# Substitutions in a nanobody designed against an arginine repressor

The target, the arginine repressor of a Planctomycetota bacterium: MFMRIMAILCAYPGSSTRSRTMPPDTTRRDQRLDALRGILASGNVRGQGELVDLLRGRGFTVTQSSVSRDLRALAVAKVRGAYRLPTDAAPDRLARLGEVLRDSVRGTVGAGANLLVVHTVVGMATRVGSLLDRSGWTEILGTVAGDDTLFVAVGSLRDRKRVGARLEQLGAAREMEHA

The starting binder, a 126-residue nanobody: QVQLQESGGGLVQAGGSLRLSCAASGNNINPLAMGWYRQAPGKERELVASIWFFGNTDYADSVKGRFTISRDNAKNTVYLQMNSLKPEDTAVYYCAAVTVEDFGDFEDLDDPFAYWGQGTQVTVSS

Computed backbone of the complex, before any changes:
Amino acid sequence: MFMRIMAILCAYPGSSTRSRTMPPDTTRRDQRLDALRGILASGNVRGQGELVDLLRGRGFTVTQSSVSRDLRALAVAKVRGAYRLPTDAAPDRLARLGEVLRDSVRGTVGAGANLLVVHTVVGMATRVGSLLDRSGWTEILGTVAGDDTLFVAVGSLRDRKRVGARLEQLGAAREMEHA
Amino acid sequence: QVQLQESGGGLVQAGGSLRLSCAASGNNINPLAMGWYRQAPGKERELVASIWFFGNTDYADSVKGRFTISRDNAKNTVYLQMNSLKPEDTAVYYCAAVTVEDFGDFEDLDDPFAYWGQGTQVTVSS
Repeated sequence: MFMRIMAILCAYPGSSTRSRTMPPDTTRRDQRLDALRGILASGNVRGQGELVDLLRGRGFTVTQSSVSRDLRALAVAKVRGAYRLPTDAAPDRLARLGEVLRDSVRGTVGAGANLLVVHTVVGMATRVGSLLDRSGWTEILGTVAGDDTLFVAVGSLRDRKRVGARLEQLGAAREMEHA
Repeated sequence: QVQLQESGGGLVQAGGSLRLSCAASGNNINPLAMGWYRQAPGKERELVASIWFFGNTDYADSVKGRFTISRDNAKNTVYLQMNSLKPEDTAVYYCAAVTVEDFGDFEDLDDPFAYWGQGTQVTVSS
């Protein structure tokens, strides 16, 4: 439940321009994420503009787009109008989901407005479905798995596109390995 | 950052075919989505086709059944196979991309792209 509210925050099309954002380096990004965690733990922040201002006040160069990405990276949810960090191993759970998606998903396709079809390696559809059901993504109404094919049910075309994009990003992402 | 290099544009007669390619380059890039837009003179730029990391695609209605987008993740390259070309397909075609790291604008799923090529001209004569 808590995790699914964060996922809904992605829903508003057409608000951005074709502006470029600079990717942060690993050390500066880690410092920014730590600052963001501190801000969210200590207050009831209700808007991304407020988060941008607070991070800038701490010396970080950020845009609303970079803060939006940071909130996704931390699995932040909006609960009763305020941003909340997950209380347990949500980042570890998302990292595990990402690994399984990368290793197991071979393709996705939309089927009408309400169904995302996910093709997997034989034998993996049930595990992918179970992980998606536990993802906290509230747009997922349920999953049905065969051996190599998973149907993900959603409530609208917008939700189908959002789930698809999140699945793609999480499966394409790579964790940095430390020696 | 990410540089996009288009190739494959040119002049072709109606009914003919062209294949566009776009290679993404840069340090440690991880393209999440790639796509093609086109802009005819006096018209707004429009999405032609897009393809995501796992192969999920979207097409403009005007090109469905005639155009096919594909990608090679190992080469960070996207292709647009354009068949049964019509004079109405005449436009500058732009490659677009977003990386996994840069994708985070949740309000902009219809326009997620952050990087753009210089464009390649496609001209379809009648």

The site comprises a target helix around Lys161 to Ala172 and the neighbouring segment from Leu101 to Thr108. Binder CDR2 meets both, CDR3 lies along the helix, and CDR1 touches its end. Numbering is sequential along each chain and follows no antibody scheme. All structures and effects on binding are computed predictions, not measurements.

Design 1. Phe54→Ser/Ala114→Asn changes CDR2 and CDR3. Binder Phe54 lies against target Leu101, Arg102, Val105, Leu167, Glu168 and Gly171, whereas Ala114 has no stable contact. Predicted affinity falls sharply. The variant cannot be placed reliably on the target. Loss of the aromatic ring is the likelier cause, but the two substitutions are not separated.

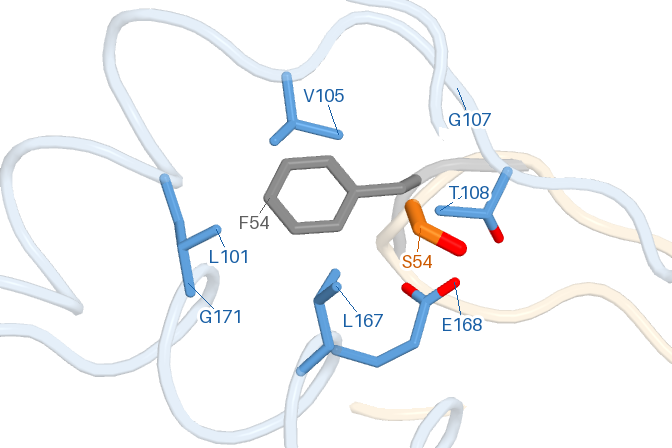
Phe54→Ser on the earlier pose, with the old side chain gray, the new one orange, and target residues including Val105, Leu167 and Glu168 blue. In every panel, a dashed line is a polar contact in that particular model; the text follows the consensus of the predictions, so the two can differ.

Design 2. Glu101→Val removes a CDR3 charge that has no consistent partner on the target. The variant scores below the starting design. Valine also finds no partner, and the pose shifts, separating binder Trp52 from target Ala165 and binder Leu109 from target Arg162. The effect may be indirect, through loop conformation.

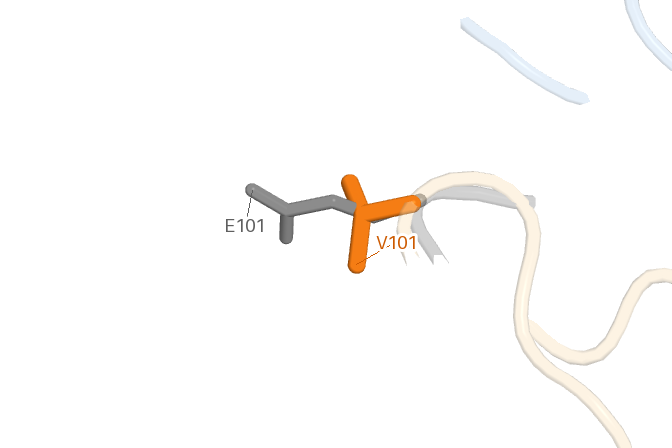
Glu101→Val, with the old binder laid onto the new pose and no target residue close enough to draw.

Design 3. Glu107→Asp/Leu109→Val shortens two CDR3 side chains. Glu107 makes no lasting contact, and Leu109 rests on target Lys161 and Arg162. The pair is predicted to strengthen binding, and this variant becomes the working design. In a shifted pose, Asp107 forms a backbone hydrogen bond with target Arg162, binder Val109 adds target Ala165 to its contacts, and binder Asp110 settles against target Lys161. Shorter side chains may seat the loop more closely, though neither substitution can be credited alone.

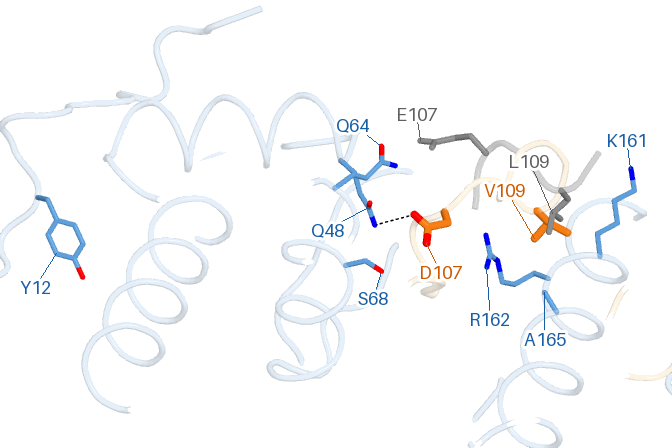
Glu107→Asp/Leu109→Val, with target residues including Lys161, Arg162 and Ala165.

Design 4. Trp52→Phe shrinks a CDR2 ring that covers target Ala165 and Glu168. The substitution is predicted to be strongly deleterious. Phenylalanine reaches only Glu168, and binder Val109 also loses Ala165. The broad indole is probably needed to cover the helix where alanine offers so little side chain.

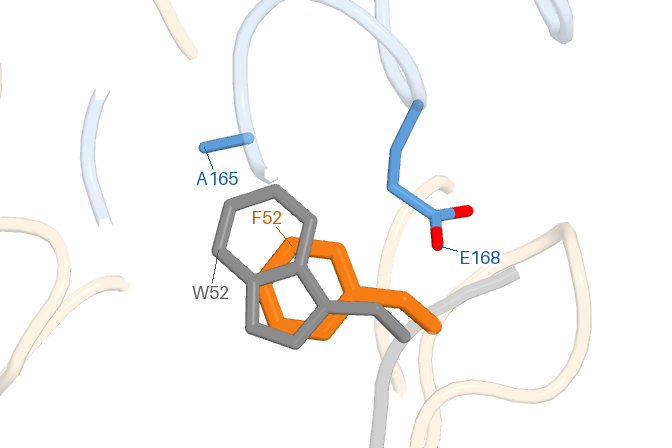
Trp52→Phe beside target Ala165 and Glu168.

Design 5. Phe103→Trp enlarges a CDR3 residue that touches target Ala165 and makes a backbone hydrogen bond with Gln169. Predicted affinity falls. Tryptophan keeps both interactions and adds packing against Gln169, but binder Val109 and Asp110 lose their packing against target Ala165 and Lys161, respectively. The added bulk may displace the rest of the loop.

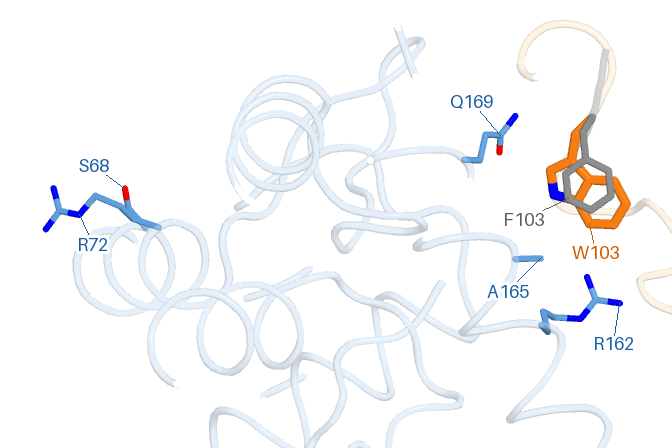
Phe103→Trp, with target residues including Arg162, Ala165 and Gln169.

Design 6. Asp108→Asn neutralises a CDR3 residue with no persistent target contact. The variant scores above the working design and replaces it. Asparagine makes no steady contact either, but the pose shifts: binder Phe106 meets target Ala165 and Arg166, and binder Asp107 forms a salt bridge with target Arg158. Removing a charge from this very acidic loop may ease internal repulsion and let neighbouring residues engage.

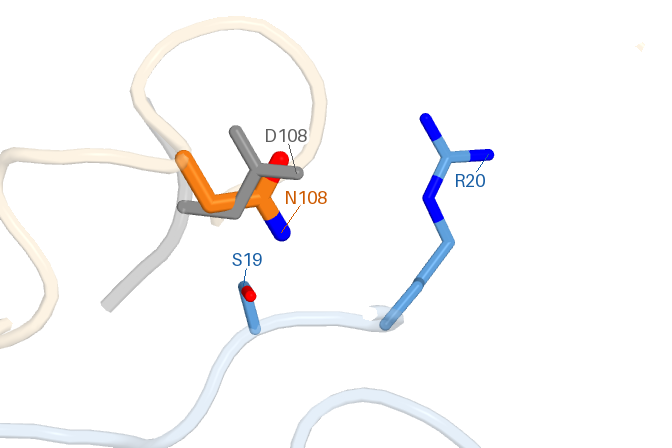
Asp108→Asn near target Ser19 and Arg20, with the old binder laid onto the new pose.

Design 7. Asn56→Leu replaces a polar CDR2 residue that touches only target Thr108. Predicted affinity rises, and the substitution is carried forward. Leucine contacts target Thr108, Val109, Leu116 and Gly164 and makes a backbone hydrogen bond with Thr108. Binder Asp58 also gains a salt bridge to target Lys161. Leucine appears to have the shape and reach to fill a largely nonpolar patch between the strands and the helix.

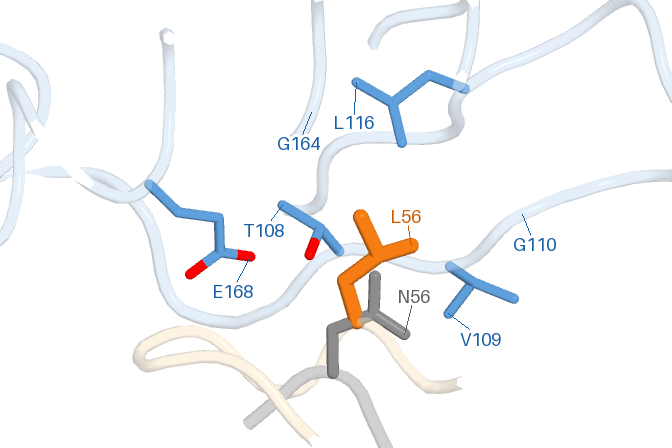
Asn56→Leu among target residues including Thr108, Val109, Leu116 and Gly164.

Design 8. Leu56→Tyr puts an aromatic ring where leucine meets that patch. The change is predicted to be neutral, so leucine stays. Tyrosine still contacts target Thr108 and Val109 and adds a hydrogen bond to Arg160, but gives up Leu116 and Gly164. Backbone bonds to target Thr108 and the salt bridge from binder Asp58 disappear, while binder Phe54 gains target Leu101 and Arg102. Gains and losses plausibly cancel.

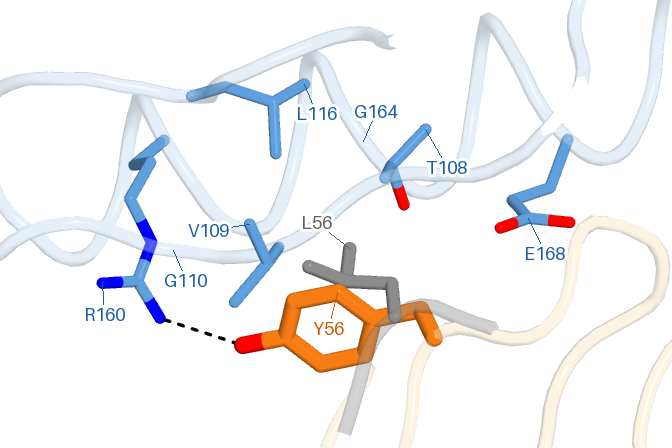
Leu56→Tyr, with target residues including Thr108, Val109 and Arg160.

Design 9. Asp110→Glu lengthens the CDR3 acid paired with target Lys161. Predicted affinity is essentially unchanged, and the substitution is not kept. Glutamate preserves the salt bridge and also lies against the lysine, suggesting that either acid can serve a partner this flexible.

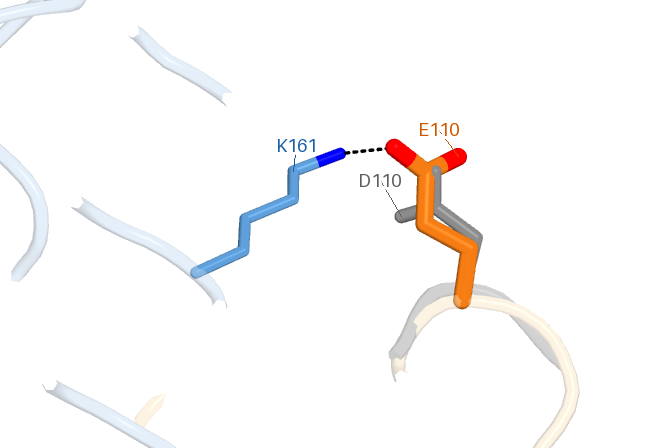
Asp110→Glu and target Lys161, with the old binder laid onto the new pose.

Design 10. Asp107→Gly removes the CDR3 side chain that forms salt bridges with target Arg158 and Arg162. This is predicted to weaken binding. Glycine makes no stable contact, binder Phe106 leaves target Ala165 and Arg166, and a backbone bond to target Gln169 passes from binder Phe103 to Gly104. Lost charge pairing and a more flexible loop may both contribute.

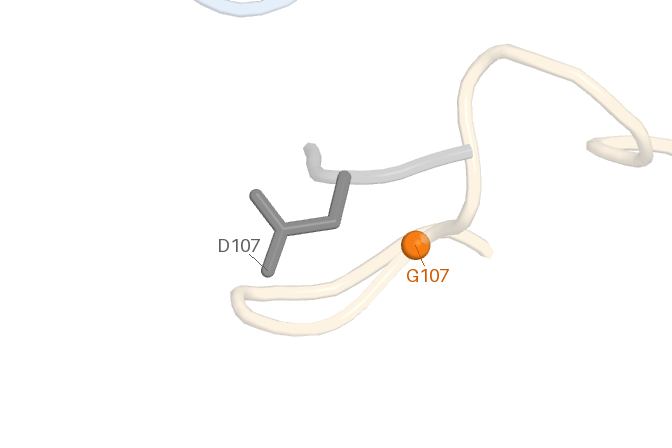
Asp107→Gly, with the old binder laid onto the new pose and no target residue within drawing range.

Design 11. Phe54→Leu/Asp107→Gln changes the same acid along with binder Phe54, which now sits among target Val105, Gly107, Leu167, Glu168 and Gly171 and bonds backbone to backbone with Thr108. The variant scores far below the working design. Leucine retains only Val105 and Glu168, glutamine merely grazes target Arg158, and binder Asp58 loses its salt bridge. Poorer packing and the missing charge are both plausible causes, and their shares are unknown.

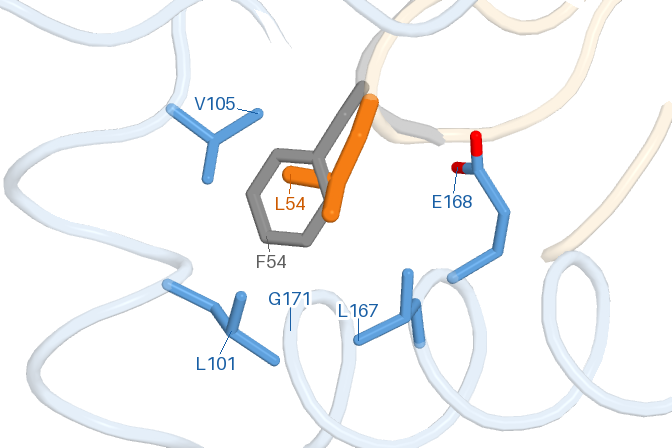
Phe54→Leu, with the old binder laid onto the new pose and target residues including Val105, Leu167 and Glu168.

Design 12. Phe54→Met alone replaces the ring in that pocket with a flexible nonpolar chain. Predicted affinity drops steeply. Methionine still touches target Val105, Leu167, Glu168 and Gly171, but the pose shifts. Binder positions 54 and 56 both lose their backbone bonds to target Thr108, and binder Phe106 loses its helix contacts. Hydrophobicity alone seems insufficient, and the rigid ring may hold CDR2 against the strand.

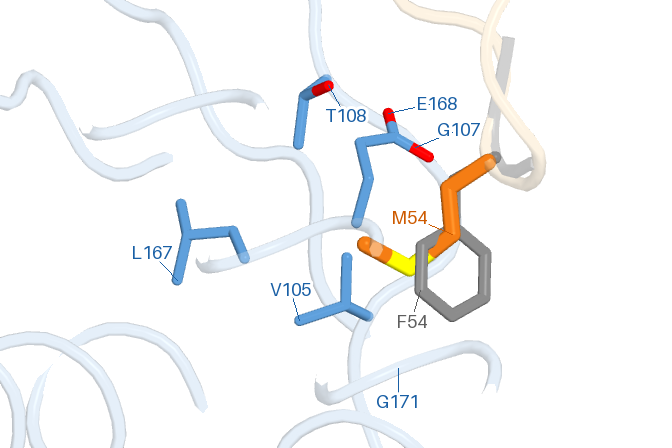
Phe54→Met, with the old binder laid onto the new pose and target residues including Val105, Thr108 and Leu167.

Design 13. Leu56→Ile moves the branch point of the side chain that contacts target Thr108, Val109, Leu116 and Gly164. The substitution is predicted to be deleterious. Isoleucine touches only target Val109, and both the backbone bond to Thr108 and the salt bridge from binder Asp58 are lost. Branching next to the backbone probably fits less well than the longer reach of leucine or tyrosine.

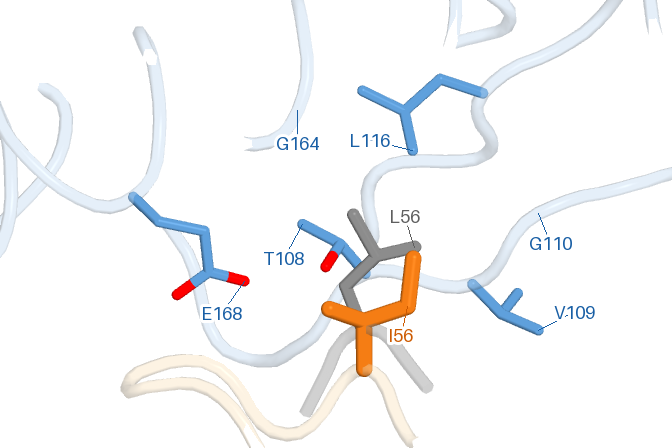
Leu56→Ile among target residues including Thr108, Val109, Leu116 and Gly164.

Design 14. Ala33→Ser adds a hydroxyl to a CDR1 residue with no regular target contact. The variant scores about level with the working design and is not adopted. Serine likewise makes no contact, which may explain the tolerance. Binder Phe106 gains a backbone hydrogen bond with target Arg162, without evident benefit.

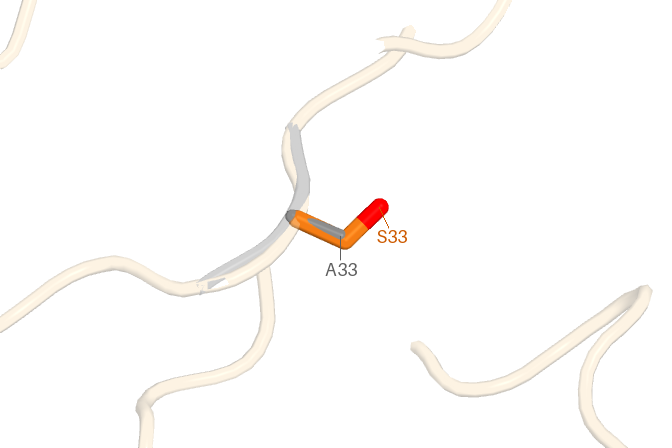
Ala33→Ser, with the old binder laid onto the new pose and no target residue near enough to show.

Design 15. Asn28→Pro replaces a CDR1 residue that has a backbone hydrogen bond with target Arg174. Predicted affinity holds steady, and asparagine is retained. Proline loses this contact, so the bond, at the edge of the site, probably contributes little.

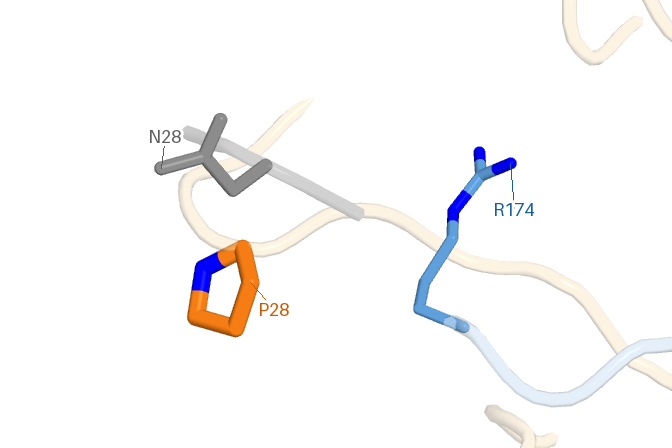
Asn28→Pro beside target Arg174.

Design 16. Phe53→Ile changes a CDR2 residue that rests on target Ala172 and makes a backbone hydrogen bond with Glu168. The substitution is predicted to weaken binding. Isoleucine keeps both interactions, and binder Phe106 gains a backbone bond with target Arg162, so the contacts do not explain the decline.

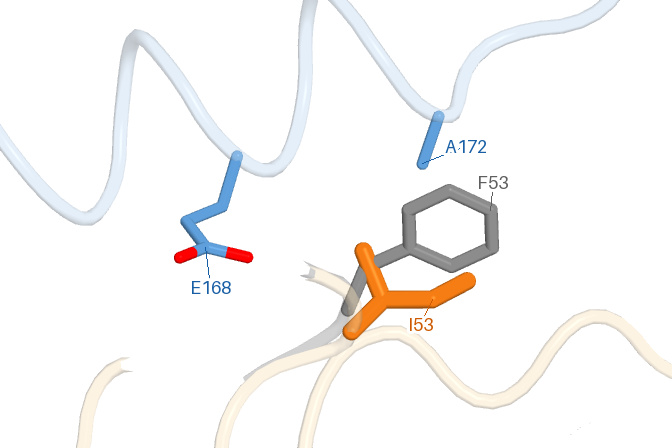
Phe53→Ile beside target Glu168 and Ala172.

The best overall is design 7, carrying Asn56→Leu/Glu107→Asp/Asp108→Asn/Leu109→Val. It scores far above the starting design, and its interface is predicted with confidence.

Its sequence: QVQLQESGGGLVQAGGSLRLSCAASGNNINPLAMGWYRQAPGKERELVASIWFFGLTDYADSVKGRFTISRDNAKNTVYLQMNSLKPEDTAVYYCAAVTVEDFGDFDNVDDPFAYWGQGTQVTVSS

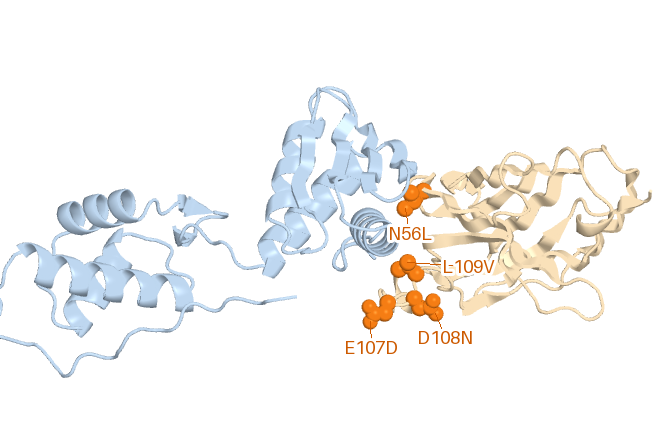
The final complex, with the target pale blue, the binder pale orange and the side chains that differ from the start as orange spheres.

Against this target, the predictions favor a closely fitted hydrophobic CDR2. Binder Phe54 fills the pocket by target Val105 and Leu167, Trp52 covers target Ala165 and Glu168, and position 53 prefers phenylalanine to isoleucine. Position 56 does best with leucine or tyrosine against the target strand. In CDR3, the predictions favor acids that meet the basic residues of the helix: Asp107 for target Arg158 and Arg162, and either aspartate or glutamate at 110 for target Lys161. Binder position 108, which has no partner, prefers neutral asparagine, while valine at 109 is supported only together with Asp107. The changes to avoid are smaller or non-aromatic replacements at binder positions 52 to 54, isoleucine at 56, valine at 101, tryptophan at 103 and glycine at 107.